The starting design was a 65-residue helical minibinder, modeled against a lipoprotein from Bacteroidota. It rested mainly through helices 2 and 4 on a site made of target loops, a short helix and neighboring strands. Structures and binding effects described here were all predicted by computation, and none was measured.

Target sequence: MSRIILLAFILVSCNAAKPQATINPQQLAEVVLGKGLQEFYNESQTHILFVQQAAAYPNQPIKFLIIEKASGKALFEKSFRPGYVKWLNNNTIEYEDLPGIARQNEGNYIKTWTIPPAAQAH

Starting design: SMSMKEELELIMEAFEKGDPDAAKSLVDLIRENKRKGKGKEAKKLVKKASKEYNLNFDQYEFLFQ

This is the structural model for those sequences.
């Protein structure tokens, strides 16, 4: 009688769950902003813009969040009344944050945010 | 009532067990205590827990801004 069964216990060492505080960018964005997010990568795909759906507009501000893909770090969170929000170029977000009240000049509500290059260059 | 430290300890245990809701619990804890004007206390406790539990919380530092 051969006893080969003991060797089977060596084969699988497992993918035990790792106790980590770190989570992937999509999970972090859902934790921070809720479900149903739109996501837009910059051109180099190093950063992700997450935007809440404006499901029951009309009068609610929504949020966006920028996450650095490689580190999983959230870099900027902003509540705004869309307008819109988009990548202007590889390093800069442009967003229009509309007031709830009439205004004279629409161009005054466009704002930008730029990825901090100095923190990453060092 | 449970202290911020006691709530954080439960959250750390949840991270260790791989509880998928642990991250949300941490974000909610930080946001609530920041709203109460206890943001600096929360930051200190989270940094201490990071060292004690050997868990990296850099992803959540933006919440203290």
């Amino acid at each position: 009688m051969s006893r080969i069964i003991l060797l089977a216990f060596i084969l699988v060492s497992c993918n035990a769950a790792k106790p980590q505080a770190t989570i992937n960018p999509q999970q972090l964005a859902e934790v921070v902003l809720g479900k149903g997010l739109q996501e837009f990568y910059n051109e180099s795909q190093t950063h992700i813009l997450f935007v809440q759906q404006a499901a029951a507009y009309p009068n609610q501000p929504i949020k966006f969040l920028i996450i650095e893909k490689a580190s999983g770090k959230a870099l900027f969170e902003k509540s705004f009344r869309p307008g819109y929000v988009k990548w202007l170029n590889n390093n800069t977000i442009e967003y229009e944050d509309l007031p709830g009240i009439a205004r004279q000049n629409e161009g005054n509500y466009i704002k930008t945010w730029t990825i901090p290059p100095a923190a990453q260059a060092h | 009532s449970m202290s911020m430290k006691e709530e954080l300890e439960l959250i750390m245990e949840a991270f260790e067990k791989g509880d998928p809701d642990a991250a949300k619990s941490l974000v909610d804890l930080i946001r609530e205590n920041k709203r109460k004007g206890k943001g600096k206390e929360a930051k200190k406790l989270v940094k201490k827990a990071s060292k004690e539990y050997n868990l990296n919380f850099d992803q959540y530092e933006f919440l203290f801004q």

From binder helix 2, Val27 lay against target Val31, while Arg31 reached target Val32 and Glu77. From helix 4, Asp58 met target Lys73, Gln59 fitted between the loops carrying target Ile23 and Gly72, and Phe62 covered target Val32 and Ala74. Binder Phe15, Glu16, Leu55, Phe57 and Tyr60 lined the target stretch from Pro19 to Ala21. Each mutant was built on the best design so far, the incumbent, and compared with it. All changes refer to the binder.

Modeling suggested that p.Arg31Ser with p.Tyr60Lys greatly loosened binding relative to the starting design. Arg31 had hydrogen-bonded to the backbone of target Val32 and formed a salt bridge with Glu77, despite the like charge of nearby Lys63. Tyr60 had hydrogen-bonded to the backbone of target Ala21 and leaned on Leu28. The mutant could not be placed reliably, and this pair alone could not show which change was responsible.

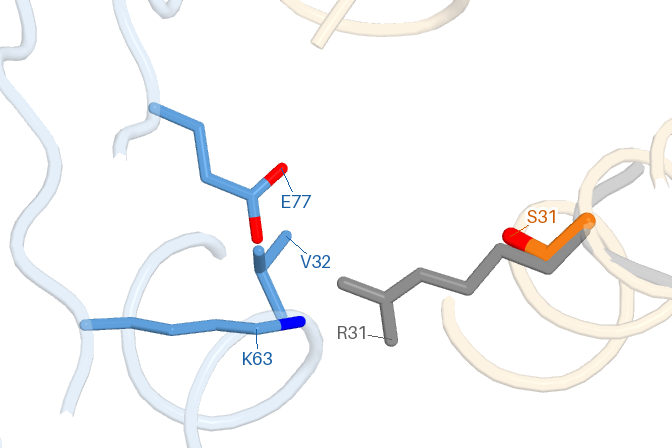
The p.Arg31Ser site near target Val32, Lys63 and Glu77, with the mutant overlaid on the earlier pose (old side chain gray, new orange, target residues blue). Each close-up shows one of several predicted models, with close polar atoms joined by dashes; the description keeps to bonds found in a majority of the models.

Predicted affinity after p.Tyr60Phe stood above that of the starting design, and this mutant became the incumbent. Without its hydroxyl, the ring left target Ala21 and Leu28 for Ile23. Binder Phe15 and Phe57 also released Ala21, which instead formed backbone-to-backbone hydrogen bonds with binder Asn54 and Asn56. Removing the hydroxyl may have freed this target segment to pair with the binder's loop.

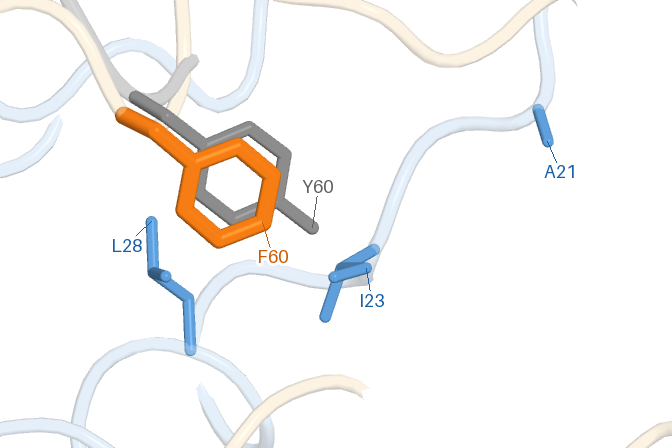
The p.Tyr60Phe change beside target Ala21, Ile23 and Leu28.

The bottom line on p.Gln59Ser was much poorer predicted binding. Gln59 had nestled against target Thr22, Ile23 and Gly72, hydrogen-bonding to the backbones of Ile23 and Gly72. Serine is polar but was probably too short to bridge those loops, and the model found no dependable pose.

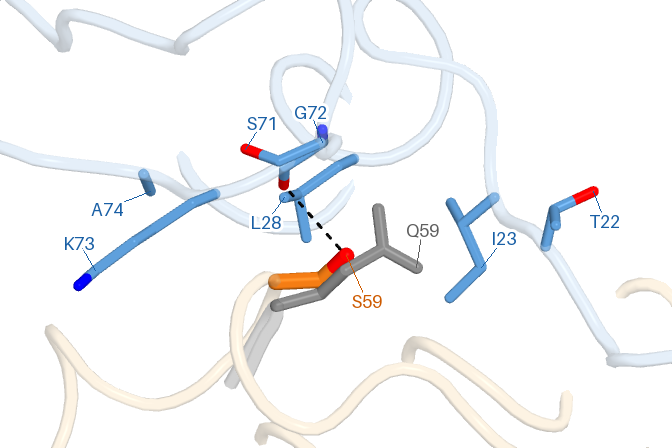
The p.Gln59Ser change among target Thr22, Ile23 and Gly72.

Against the target, p.Arg31Ser on its own performed far worse than the incumbent in the prediction. Serine made no lasting contact, giving up the bond to the target Val32 backbone and the salt bridge with Glu77. Arginine's reach and hydrogen-bonding tip evidently outweighed any repulsion from target Lys63.

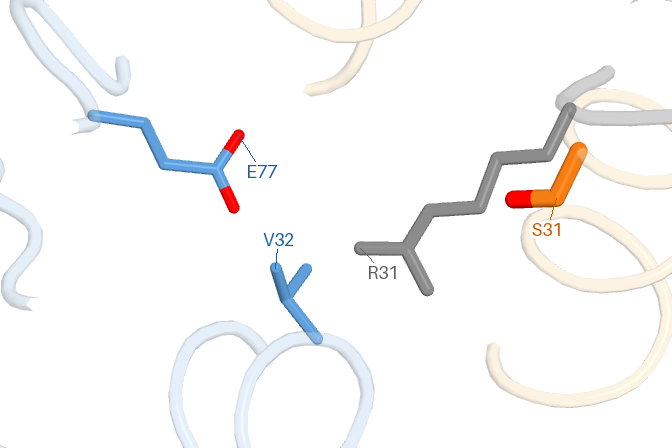
The p.Arg31Ser change with target Val32 and Glu77.

Computed affinity after p.Ala23Pro with p.Lys24Leu was essentially unchanged. In helix 2, binder Ala23 had touched target Val31, whereas proline touched target Ile23. Leucine settled on Val31, which binder Lys24 had only grazed, and binder Asp58 regained contact with target Lys73. These small rearrangements brought no net benefit and were not kept.

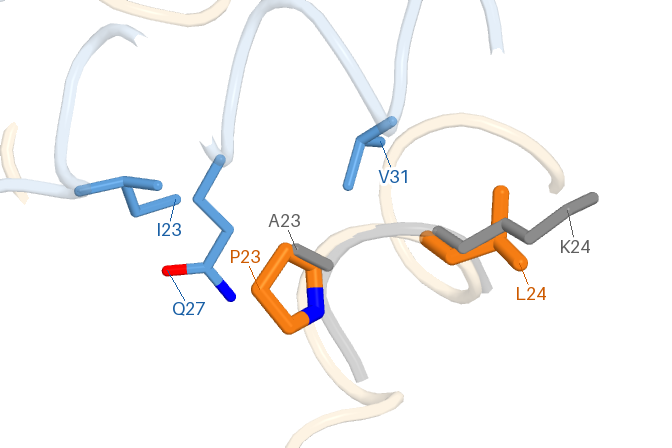
The p.Ala23Pro and p.Lys24Leu changes facing target Ile23, Gln27 and Val31.

When p.Ala23Leu and p.Leu29Phe were applied, binding was predicted to strengthen greatly, and the pair entered the incumbent. Where alanine had reached only target Val31, binder Leu23 spread across target Ile23, Gln27, Leu28 and Val31. Binder Lys24 also came onto Val31, and Asp58 onto target Lys73. Binder position 29 had no persistent target contact with either side chain. Leucine filling a largely hydrophobic patch was therefore the likelier cause, although the changes were not separated.

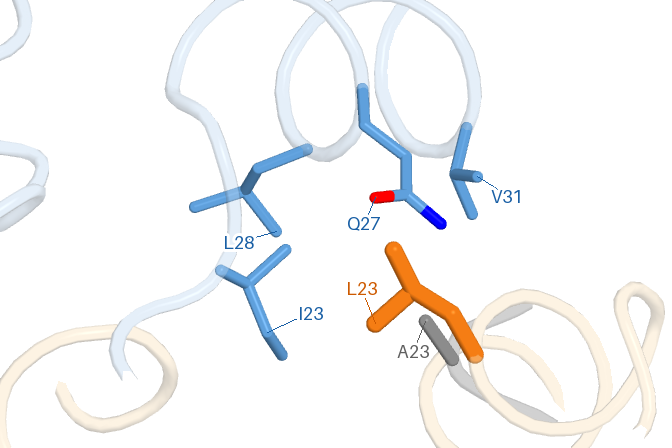
The p.Ala23Leu change against target Ile23, Gln27, Leu28 and Val31.

The modeled complex suggested that p.Lys24Gln left binding about where the incumbent had it. Glutamine rested on target Val31 as lysine had. A valine side chain offers only nonpolar contact, so the lost charge probably mattered little.

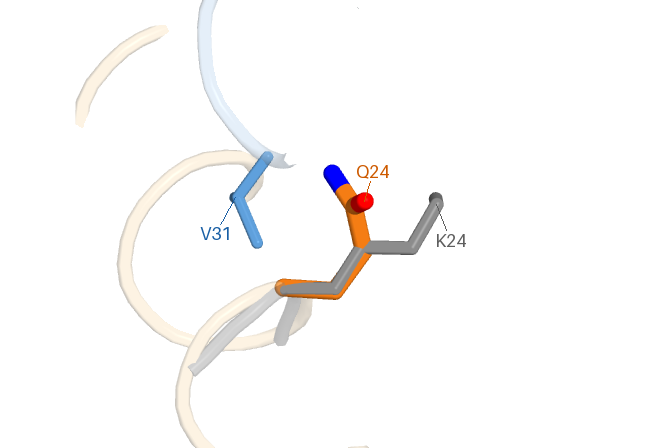
The p.Lys24Gln change next to target Val31.

Predicted affinity after p.Tyr53Glu stood roughly level with the incumbent's. Neither side chain at this helix 3 position engaged the target consistently, which would explain why even exchanging an aromatic ring for an acid went unnoticed.

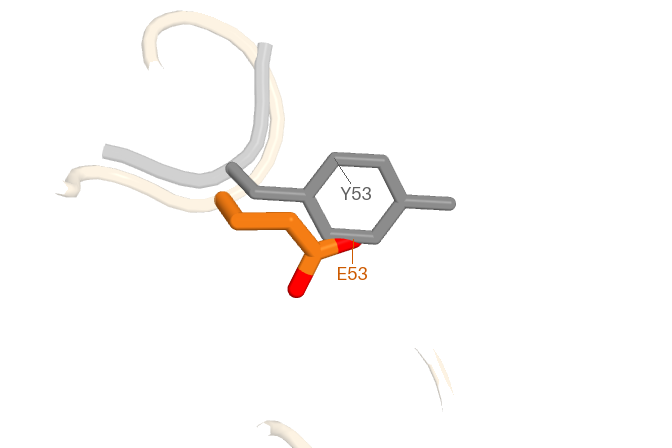
The p.Tyr53Glu change, with no target residue near enough to show.

For p.Leu23Phe with p.Leu55Thr, the computed verdict was much poorer binding, with no trustworthy pose. Binder Leu23 had filled the patch around target Leu28, while Leu55, in the loop, had only brushed target Gln20 and Ala21. A rigid ring may have fitted that patch badly, but an effect of threonine on the loop could not be excluded.

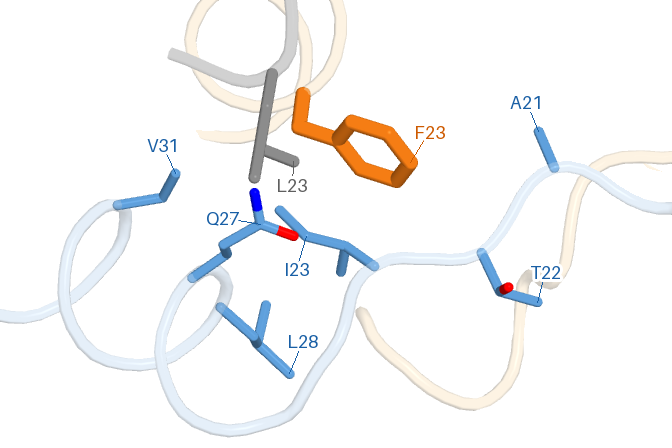
The p.Leu23Phe change near target Ile23, Gln27, Leu28 and Val31.

The mutant carrying p.Tyr53His and p.Phe62Tyr was predicted to perform on par with the incumbent. Binder position 53 again stayed clear of the target. Tyr62 preserved phenylalanine's packing on target Val32, Leu65, Ala74 and Glu77 and added a hydrogen bond to Glu77. That bond may merely have repaid the cost of taking the polar groups away from water.

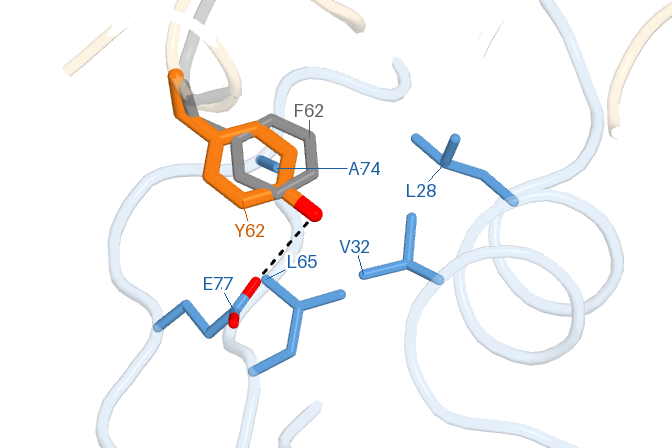
The p.Phe62Tyr change with target Val32, Leu65, Ala74 and Glu77.

Expected affinity after p.Leu23Ile with p.Phe60His was sharply reduced, and the binder's placement became uncertain. Isoleucine branches closer to the backbone than leucine and may not have covered the same patch. Histidine put a polar ring where binder Phe60 had lightly touched the hydrophobic target residues Ile23 and Leu28. Either change could have been responsible.

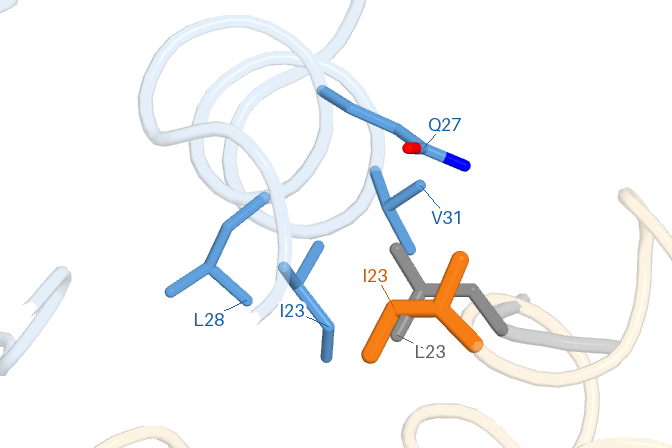
The p.Leu23Ile change facing target Ile23, Gln27, Leu28 and Val31.

With p.Leu23Met applied, binding was expected to weaken greatly. Methionine still reached target Ile23, Gln27, Leu28 and Val31, so the contacts did not explain the loss. Its flexible, unbranched chain may have fitted less snugly than leucine's forked end.

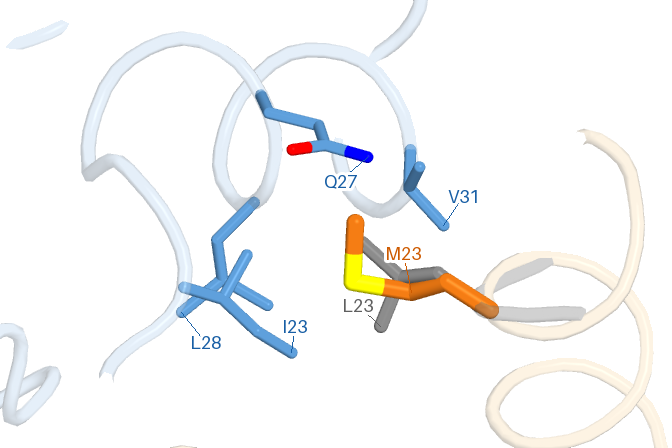
The p.Leu23Met change against target Ile23, Gln27, Leu28 and Val31.

The model suggested that p.Lys24Glu with p.Gln59Tyr loosened binding relative to the incumbent. Glu24 remained on target Val31. Tyr59 retained glutamine's packing and the hydrogen bond to the target Ile23 backbone but lost the one to Gly72, while binder Leu55 moved onto target Ala21 and Ile23. The broken bridge between the loops was a plausible cause, though the charge reversal at binder position 24 was not tested alone.

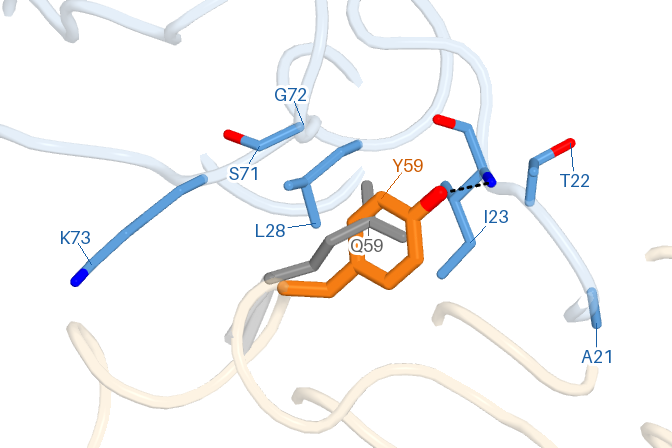
The p.Gln59Tyr change among target Thr22, Ile23 and Gly72.

Computed affinity after p.Phe15Tyr stood about level with the incumbent's. This helix 1 ring went from skimming target Ile23 to skimming Ala21. Binder Arg31 recovered a salt bridge to target Glu77 that the incumbent lacked, Asn56 hydrogen-bonded to target Thr22, and Phe60 settled on target Leu28. Meanwhile binder Leu23 slipped off target Gln27 and Leu28, and Lys24 off Val31. The gains and losses may have canceled.

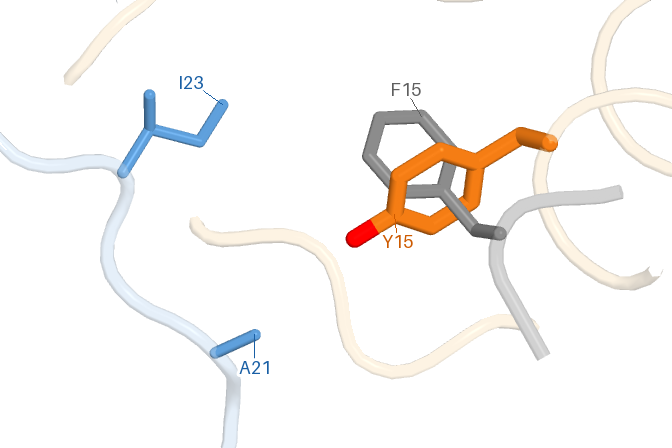
The p.Phe15Tyr change near target Ala21 and Ile23.

The upshot of p.Asp58Met was that predicted binding was largely unaffected. Methionine lay against target Lys73 just as aspartate had. The aspartate had formed no salt bridge there, which may be why its charge was dispensable.

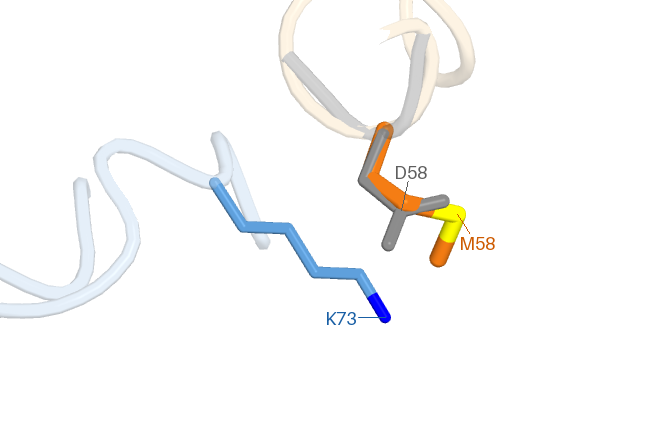
The p.Asp58Met change beside target Lys73.

Against the target, the p.Leu23Tyr mutant was predicted to perform worse than the incumbent. Tyrosine held target Ile23 and Val31 but missed Gln27 and Leu28. Binder Lys24, Asp58 and Gln59 lost packing on target Val31, Lys73 and Ile23, respectively. New contacts from binder Arg31, Asn54 and Asn56 to target Glu77, Lys18 and Thr22 did not make up the difference. The bulky ring seemed to have shifted the binder without settling into the patch.

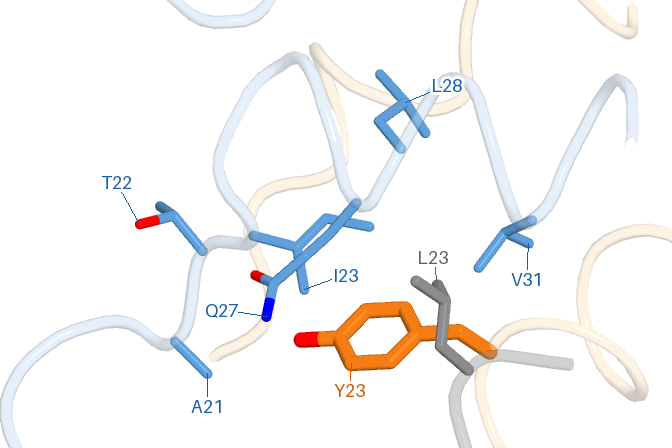
The p.Leu23Tyr change with target Ile23, Gln27, Leu28 and Val31.

Modeled affinity after p.Gln59Leu was greatly reduced. Leucine still touched target Ile23 and Gly72, but it lost Thr22 and, having no polar tip, could not hydrogen-bond to either loop's backbone. Taken with the serine and tyrosine mutants, this suggested that the position needed glutamine's combination of length and amide chemistry.

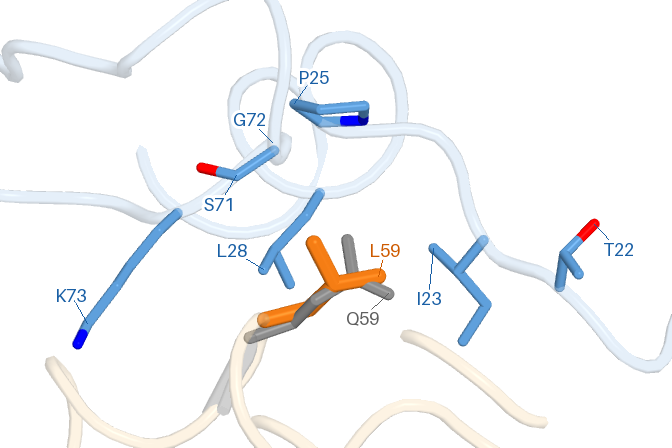
The p.Gln59Leu change between target Thr22, Ile23 and Gly72.

When p.Met4Ile was applied, binding was expected to persist much as before. This helix 1 position had no sustained contact with the target as either methionine or isoleucine, so the swap had little to act on.

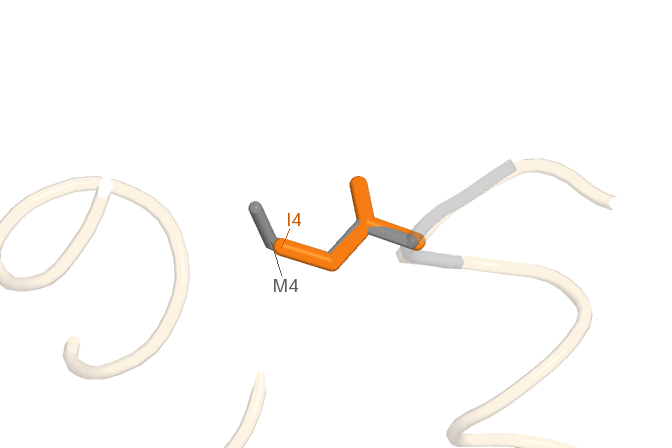
The p.Met4Ile change, with no target residue close enough to draw.

The best design overall carried p.Tyr60Phe, p.Ala23Leu and p.Leu29Phe. It was predicted to bind far better than the starting design, with a confidently modeled interface.

Final design: SMSMKEELELIMEAFEKGDPDALKSLVDFIRENKRKGKGKEAKKLVKKASKEYNLNFDQFEFLFQ

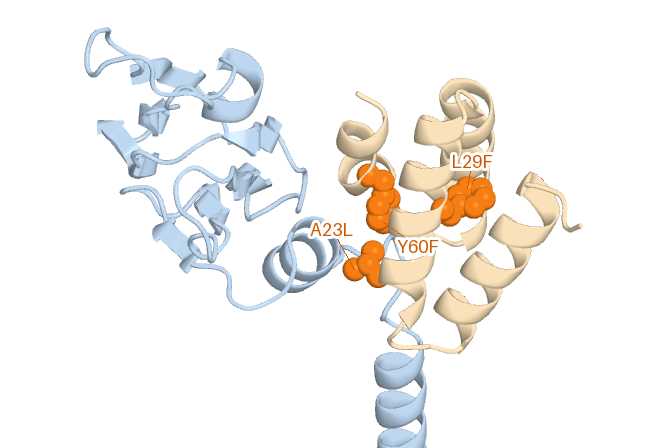
The whole final complex, with the target pale blue, the binder pale orange and side chains that differ from the start as orange spheres.

The predictions favored a binder that combined a closely fitted hydrophobic contact with hydrogen bonds to the target's backbone. Binder position 23 did best with leucine on target Ile23, Gln27, Leu28 and Val31, with binder Lys24 and Val27 also resting on Val31. Position 59 called for glutamine bridging the backbones of target Ile23 and Gly72. Position 31 favored arginine reaching the backbone of target Val32, while its salt bridge to Glu77 came and went. Phenylalanine was preferred to tyrosine at binder position 60, and in the final design binder Asn54 and Asn56 bonded to the backbones of target Ala21 and Ser71, respectively. Either of those rings served at binder position 62, over target Val32, Leu65, Ala74 and Glu77.

The tested changes at binder positions 4, 15, 53 and 58, and glutamine at 24, made little predicted difference. The models argued against serine at 31, serine or leucine at 59, and methionine or tyrosine at 23. Phenylalanine or isoleucine at 23, tyrosine at 59, and lysine or histidine at 60 were also best avoided, though each was seen only alongside another change.